The target is ATP synthase subunit delta from unclassified Nitrospinota.

Target sequence: MIGTLLARRYAKALFEVVKKADGAIEGNFEKVSQELKSFCTLLEDNPGLQSIFYNPSISIHHKKKLLEELIQRTGPLPVVANFITLLLEKGRLRNLSIIASVFEQLSYQILNKAQATVTAAWPLSEKEELELKAKLHALTGAKEVILSLKTDPQLIGGMVVQIGSTVYDGSLKRQLENLKEELIRR

Starting nanobody, numbered sequentially along its chain: QVQLQESGGGLVQAGGSLRLSCAASGTISSILYMGWYRQAPGKQREWVAGITLSGITDYADFVKGRFTISRDNAKNTVFLQMNSLKPEDTAVYYCNRFDGFGKSGRGPWGKGTQVTVSS

Modelled complex:
Amino acid sequence: MIGTLLARRYAKALFEVVKKADGAIEGNFEKVSQELKSFCTLLEDNPGLQSIFYNPSISIHHKKKLLEELIQRTGPLPVVANFITLLLEKGRLRNLSIIASVFEQLSYQILNKAQATVTAAWPLSEKEELELKAKLHALTGAKEVILSLKTDPQLIGGMVVQIGSTVYDGSLKRQLENLKEELIRR
Amino acid sequence: QVQLQESGGGLVQAGGSLRLSCAASGTISSILYMGWYRQAPGKQREWVAGITLSGITDYADFVKGRFTISRDNAKNTVFLQMNSLKPEDTAVYYCNRFDGFGKSGRGPWGKGTQVTVSS
Repeated sequence: MIGTLLARRYAKALFEVVKKADGAIEGNFEKVSQELKSFCTLLEDNPGLQSIFYNPSISIHHKKKLLEELIQRTGPLPVVANFITLLLEKGRLRNLSIIASVFEQLSYQILNKAQATVTAAWPLSEKEELELKAKLHALTGAKEVILSLKTDPQLIGGMVVQIGSTVYDGSLKRQLENLKEELIRR
Repeated sequence: QVQLQESGGGLVQAGGSLRLSCAASGTISSILYMGWYRQAPGKQREWVAGITLSGITDYADFVKGRFTISRDNAKNTVFLQMNSLKPEDTAVYYCNRFDGFGKSGRGPWGKGTQVTVSS
């Protein structure tokens, strides 16, 4: 179906816009993906609304007014609002479900880069950062690990590592403490 | 908070007409979309007609040319004029609203109004 190739082009274009605007922050990709899916669900659950958008006898002006009202009430990210409006203008709104699916797949591929937020009581040395990155690379299997280091003086002992929505605070804390002890001995 | 009450159903011979009403407890000017739906015994509920806040109407293929949806904001009422009725139009007719919250046309549904078309 030609729609799959078309969907890939639109999804890649949206992906590049989101990537450029936010420097590949995973949260924004996930939010954009969720908002696209939510709009698909809204249309699927409201066949009358869907019928209006798909009816060629209804002018693009009227369809845009309806879409503007939906956007005002649902409040999606501006990039999502602009993208859905573009699809409507290009007669591609029927392809939104496929486009959203491809966008999600692209987002998963970039998430093969693991971003780890590390919260510790004290700043890590450069050597400790390299060893932590190596351990997290081995743990995650990700192609690249990007560390975001935070210091929380109220954290009494240990270290909390968060990768995406997953928190490693049990076995990883023990591994990092063993590494820290080895560094202190040497 | 807008509550909706369907009325105007009844028994009519094939070829006849009925006018359904959907009365709102509050102003309908805040409702983005109003839809009429129907459910025959043993069948799934299906969309029949809809009207937007700006007055754009659309219809399911099986009622085009026979049914007309309209709204009267002064009376807080949406109407479905049903002409040239057929026995297959026999169903309970429901209205429902969509106000943009991301809620679907799933409900809550009212009691509906029964339309019965005899052959």

All structures and changes in binding described here come from computation, not experiment.

Does L32Y/T57F/G100Y make the nanobody bind more tightly? Binder L32 in CDR1 rests against target L66, E69, L70 and R73, while T57 in CDR2 grazes target I58 and G100 in CDR3 grazes target R73 and T74.

No, predicted binding is far weaker, and the starting design remains the baseline. No reliable pose emerges. Three new aromatic rings may crowd the interface, though none can be blamed individually.

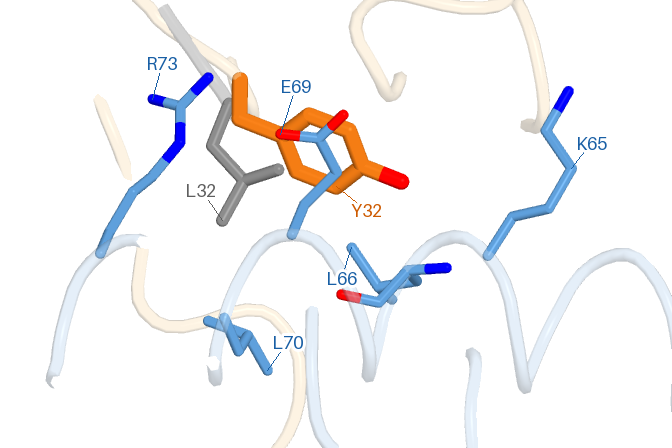
L32Y is overlaid on the starting pose, with the old side chain gray, the new one orange and target K65, L66, E69, L70 and R73 blue. Only one of the repeated predictions is pictured each time, with dashes for its possible hydrogen bonds; the text follows the consensus of the predictions, so the two can differ.

True or false: S54F, at a CDR2 position with no steady target contact, weakens binding?

False. Predicted binding strengthens, and this candidate becomes the baseline. F54 lies against target K65 and E69, and binder L53 now reaches E69 too. The ring probably covers the hydrocarbon stems of these charged side chains, which serine is too small to do.

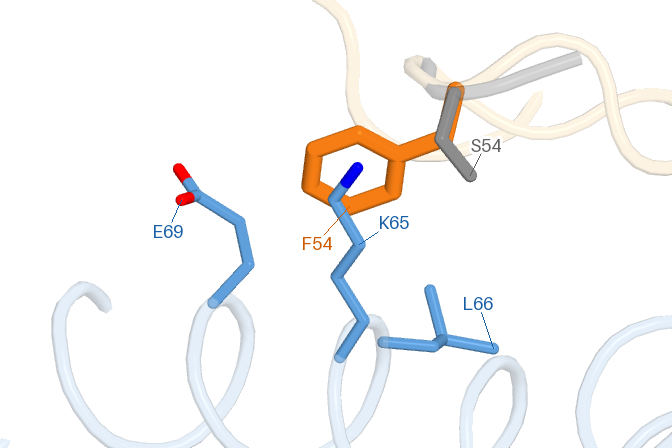
S54F is shown with target K65, L66 and E69.

Should I prioritize Y33H/L53F/R106Y? Binder Y33 in CDR1 covers target G48, L49 and I52, L53 in CDR2 meets target E69, and R106 in CDR3 leans on target D45.

No, predicted binding falls sharply, and the baseline stays. The candidate cannot be placed with confidence. Histidine may cover the nonpolar patch less well than tyrosine, but the other substitutions could also contribute.

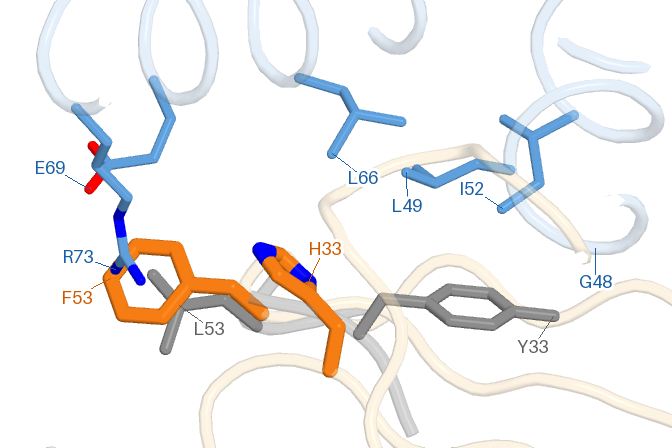
Y33H/L53F is overlaid on the baseline pose beside target G48, L49, I52, L66, E69 and R73.

If S29A/F101K/K103R were the only difference from the baseline, would binding stay the same? Binder F101 in CDR3 touches target R73, while S29 in CDR1 and K103 in CDR3 make no lasting contact.

No, it is predicted to drop greatly, so the candidate is set aside. No dependable pose results, and the few original contacts do not explain so large a loss.

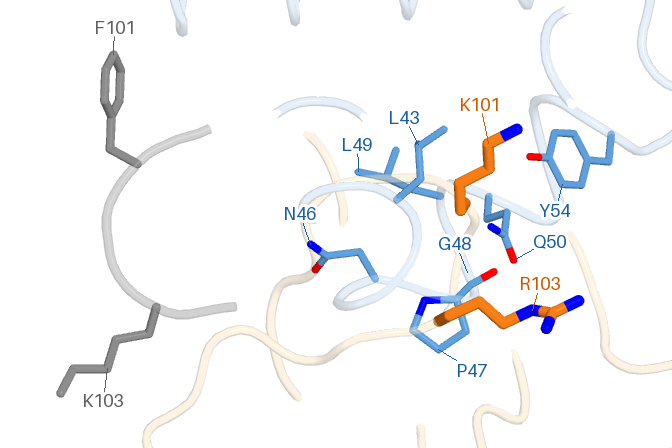
F101K/K103R is overlaid on the baseline pose with target L43, N46, P47, G48, L49, Q50 and Y54.

Does F54L/D58G/R106P tighten binding? Binder F54 meets target K65 and E69, and R106 meets target D45. D58 in CDR2 hydrogen-bonds to target S51 and N55 and touches I52 and I58.

No, modelled binding is weaker, and the baseline holds. L54 contacts target K65 and L66, and P106 still touches D45, but G58 has no steady partner. Losing the hydrogen bonds at 58 is a plausible cause, though it is not isolated.

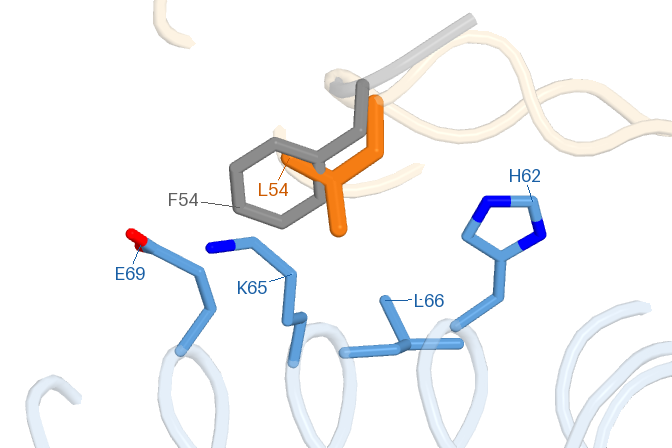
F54L is shown with target H62, K65, L66 and E69.

True or false: S30N/L53I/F101K gives a weaker binder? Binder S30 in CDR1 makes a backbone hydrogen bond to target R73, while L53 and F101 rest on target E69 and R73, respectively.

False. Predicted binding improves, and all three substitutions join the baseline. N30 keeps the backbone bond and adds a hydrogen bond to target R73, against which binder L32 also settles. These gains may outweigh the faint contacts of I53 and K101. F101K is evidently tolerable in this combination.

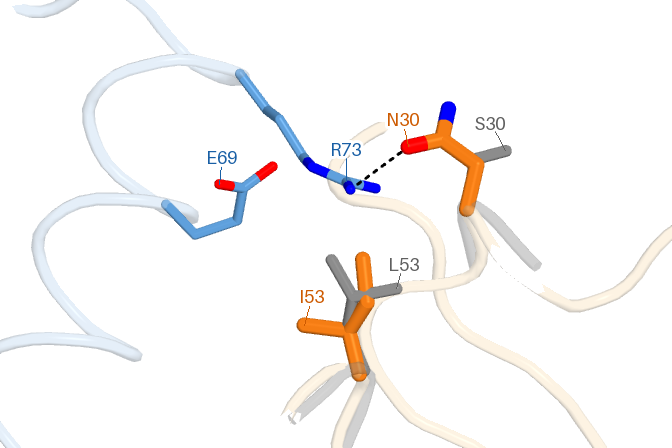
S30N/L53I is shown with target E69 and R73.

Is L32R worth prioritizing, given that binder L32 sits among target L66, E69, L70 and R73?

No, computed binding falls steeply, and leucine stays. No trustworthy pose is found. Although arginine could pair with target E69, its charge probably suits neither the leucines nor the positive R73.

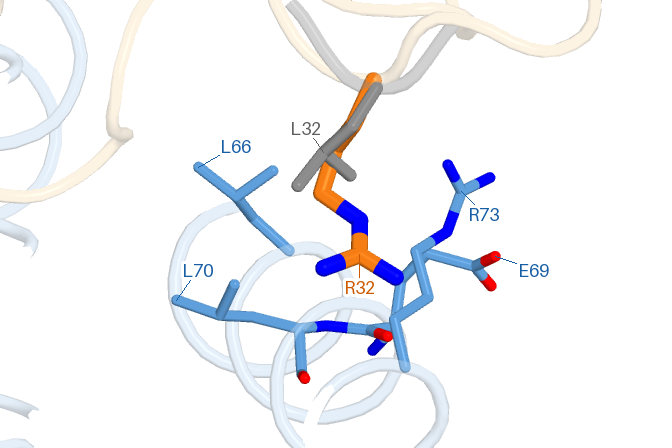
L32R is overlaid on the baseline pose beside target L66, E69, L70 and R73.

Would F98Y/D99E/R106A, all in CDR3, leave binding unchanged? Binder F98 nestles against target L42, N46, L49 and L70, D99 makes a backbone hydrogen bond to target R73, and R106 forms a salt bridge with target D45.

No, a large decrease is predicted, and the candidate is dropped. Its placement is uncertain. A hydroxyl among leucines could be costly, as could losing the salt bridge, but the effects cannot be separated.

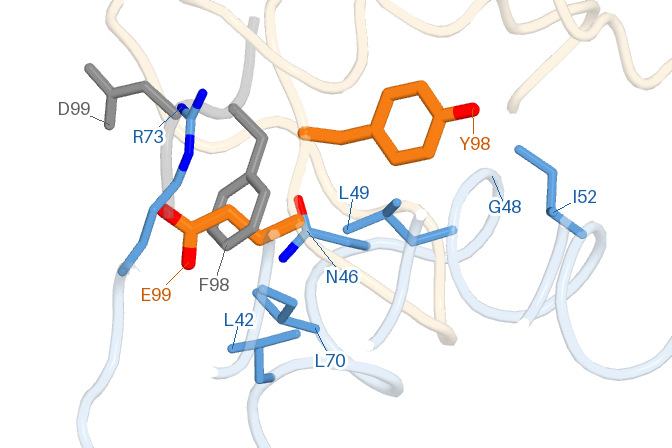
F98Y/D99E is overlaid on the baseline pose with target L42, N46, G48, L49, I52, L70 and R73.

Does Y33G, at the binder residue covering target G48, L49 and I52, give tighter binding?

No, predicted binding is much weaker, and tyrosine is kept. No convincing complex forms. Glycine likely leaves the patch uncovered and may loosen CDR1.

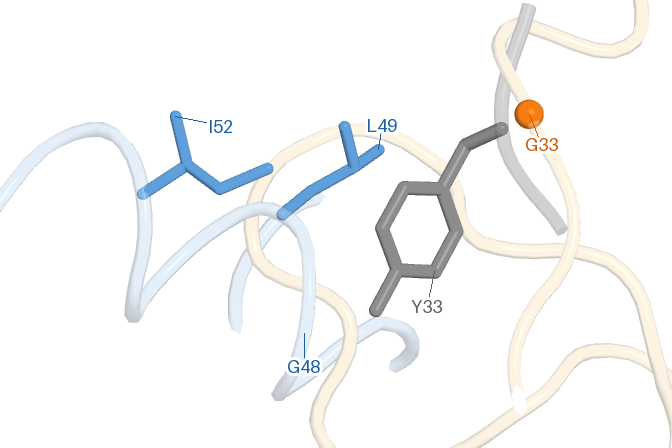
Y33G is overlaid on the baseline pose beside target G48, L49 and I52.

True or false: I31A/D58N/R106L weakens binding? Binder I31 in CDR1 grazes target R73, and R106 pairs with target D45. Binder D58 hydrogen-bonds to target S51, N55 and the I52 backbone.

False. Modelled binding strengthens, making this the new baseline. N58 hydrogen-bonds to target S51 and the G48 backbone, while A31 and L106 only brush the target. Binder D99 gains a salt bridge to target R73 as N30 loses its extra bond. The rearranged polar contacts may explain the gain, and the D45 salt bridge appears dispensable.

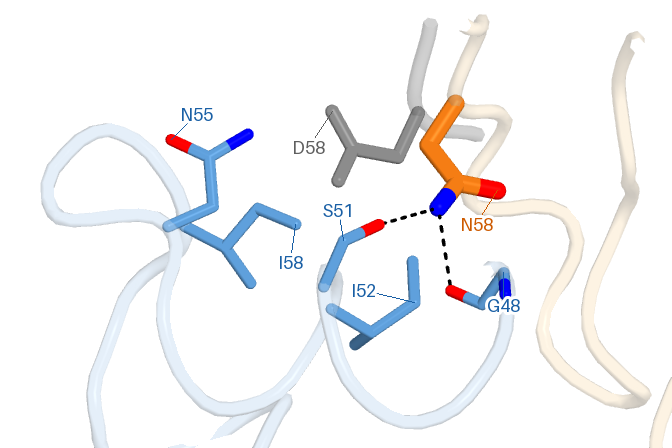
D58N is shown with target G48, S51, I52, N55 and I58.

Should I prioritize F98K, which replaces the binder ring lying against target L42, N46, L49 and L70?

No, expected binding falls a long way, and phenylalanine stays. There is no reliable pose. Lysine probably sacrifices the ring's packing while bringing a charge into a largely hydrophobic site.

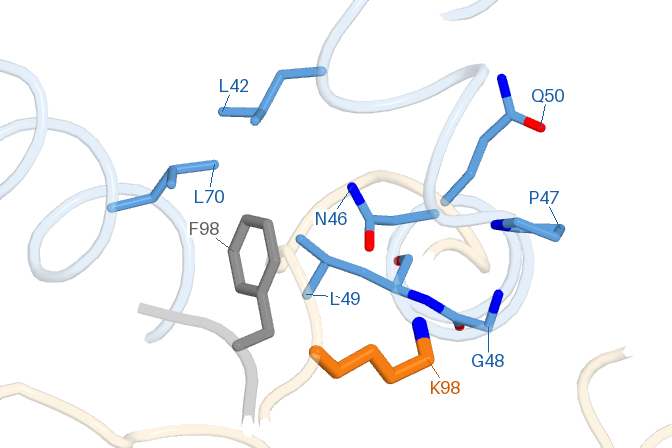
F98K is overlaid on the baseline pose with target L42, N46, P47, G48, L49, Q50 and L70.

With I56R as the only change, would binding stay the same? Binder I56 in CDR2 contacts target I58 and H62.

No, it is predicted to decrease greatly, and isoleucine is retained. The pose is unresolved, but a long, charged side chain seems a poor substitute for compact nonpolar contact.

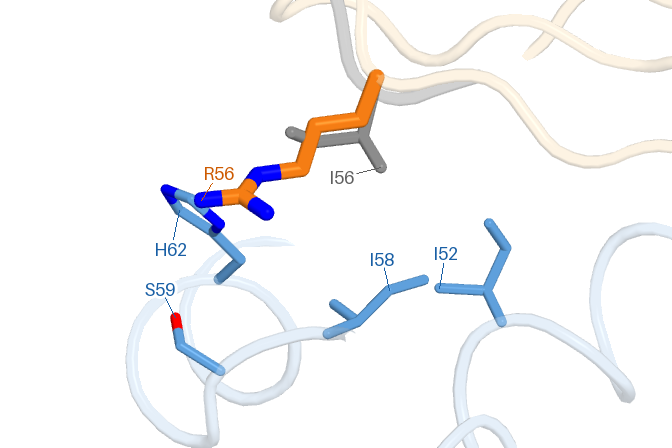
I56R is overlaid on the baseline pose beside target I52, I58, S59 and H62.

Does I53L/I56P/G100S bind more tightly than the baseline? Binder I53 grazes target E69 and R73, I56 rests on target I58 and H62, and G100 skims target L42, L70 and T74.

No, predicted binding is weaker, and the baseline stands. L53 meets target E69, P56 keeps isoleucine's partners, and S100 touches only lightly. The contacts do not explain the loss, though adding proline or removing glycine could strain a loop.

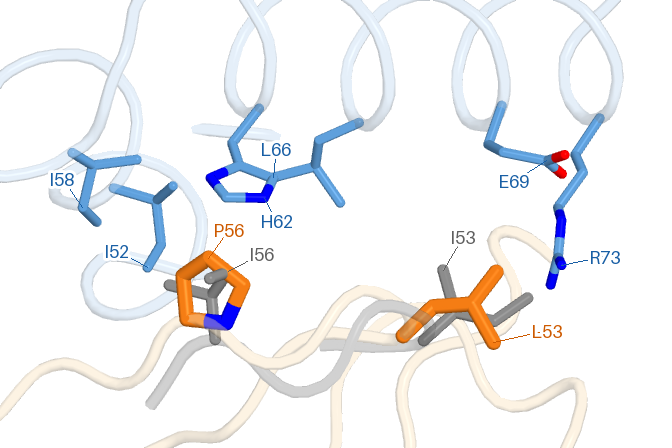
I53L/I56P is shown with target I52, I58, H62, L66, E69 and R73.

True or false: F54M, replacing the binder ring now against target K65, L66 and E69, weakens binding?

False. Predicted binding barely shifts, and the baseline keeps F54. M54 contacts target H62, K65 and L66, suggesting that a sizeable hydrophobic side chain can serve here without being aromatic.

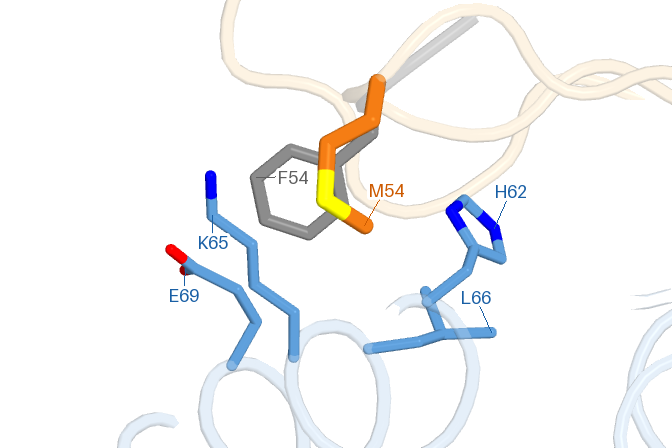
F54M is shown with target H62, K65, L66 and E69.

Does Y33R deserve priority, with binder Y33 now resting on target G48 and L49?

No, computed binding falls markedly, and tyrosine stays. R33 touches target G48 and hydrogen-bonds to its backbone, but the L49 contact disappears and the pose shifts. The new bond apparently cannot replace the ring's packing.

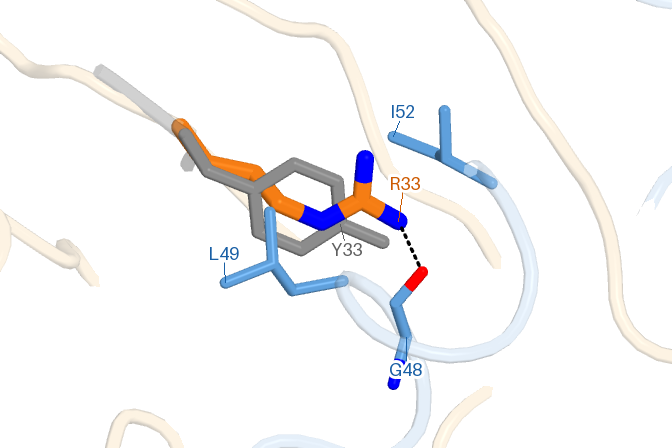
Y33R is shown with target G48, L49 and I52.

Would binding hold steady with A31Y/L32Q/G100Y? Binder L32 lies against target L66, E69, L70 and R73, while A31 brushes target R73 and G100 brushes target L42, L70 and T74.

No, a steep decline is predicted, and the baseline is unchanged. No clear pose emerges. Polar glutamine may suit the leucine patch poorly, and either tyrosine may lack room.

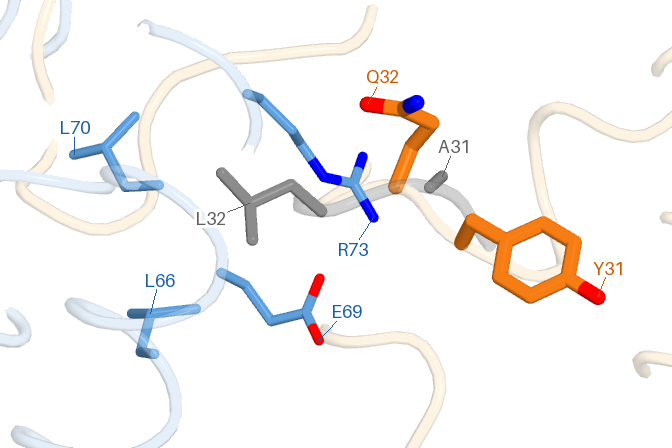
A31Y/L32Q is overlaid on the baseline pose beside target L66, E69, L70 and R73.

Does L32D/Y33L/L106W strengthen binding? Binder L32 contacts target L66, E69, L70 and R73, Y33 covers target G48 and L49, and L106 just reaches target N46.

No, predicted binding is far weaker, and the candidate is not kept. It has no dependable placement. Aspartate near the target's leucines and E69 is a likely liability, as is losing the ring at 33, but neither is isolated here.

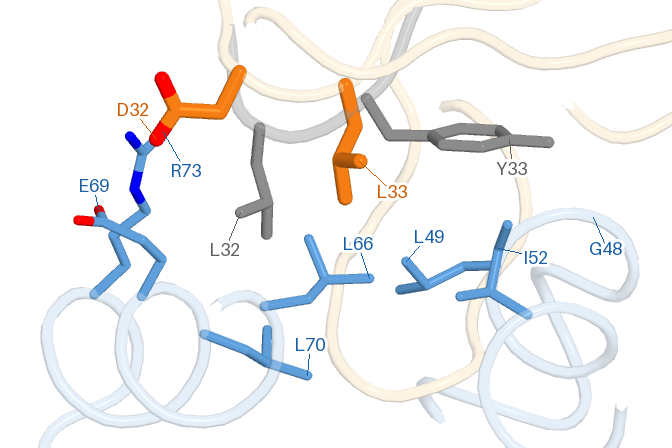
L32D/Y33L is overlaid on the baseline pose with target G48, L49, I52, L66, E69, L70 and R73.

Which design comes out best overall?

It carries S30N/I31A/L53I/S54F/D58N/F101K/R106L and is predicted to bind far better than the starting nanobody, with a confidently modelled interface.

Its sequence is: QVQLQESGGGLVQAGGSLRLSCAASGTISNALYMGWYRQAPGKQREWVAGITIFGITNYADFVKGRFTISRDNAKNTVFLQMNSLKPEDTAVYYCNRFDGKGKSGLGPWGKGTQVTVSS

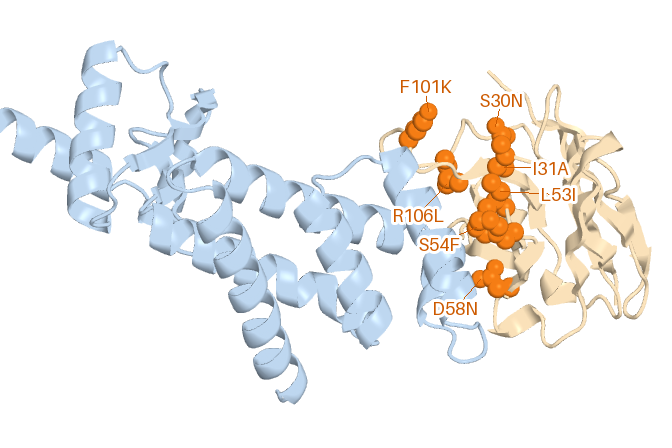
The whole complex shows the target in pale blue and the binder in pale orange, with side chains that differ from the start as orange spheres.

What does this target want from a binder?

The predictions favor nonpolar packing against its mostly helical surface: binder L32 on target L66 and L70, Y33 on target G48 and L49, F98 among target L42, L49 and L70, and I56 beside target I58 and H62. A large hydrophobic residue at binder position 54 extends the contact to target K65 and L66. S54F is the only gain isolated to one substitution, and methionine does about as well.

Around this core, the favored design has polar partners: binder N58 for target S51 and the G48 backbone, and binder N30 and D99 for target R73. Their individual value is less certain, because those positions only change alongside others.

The predictions disfavor positive charge at binder positions 32, 33, 56 and 98, and removal of the ring at 33. Candidates that replace binder G100 also fare worse, though always with other substitutions that could be responsible.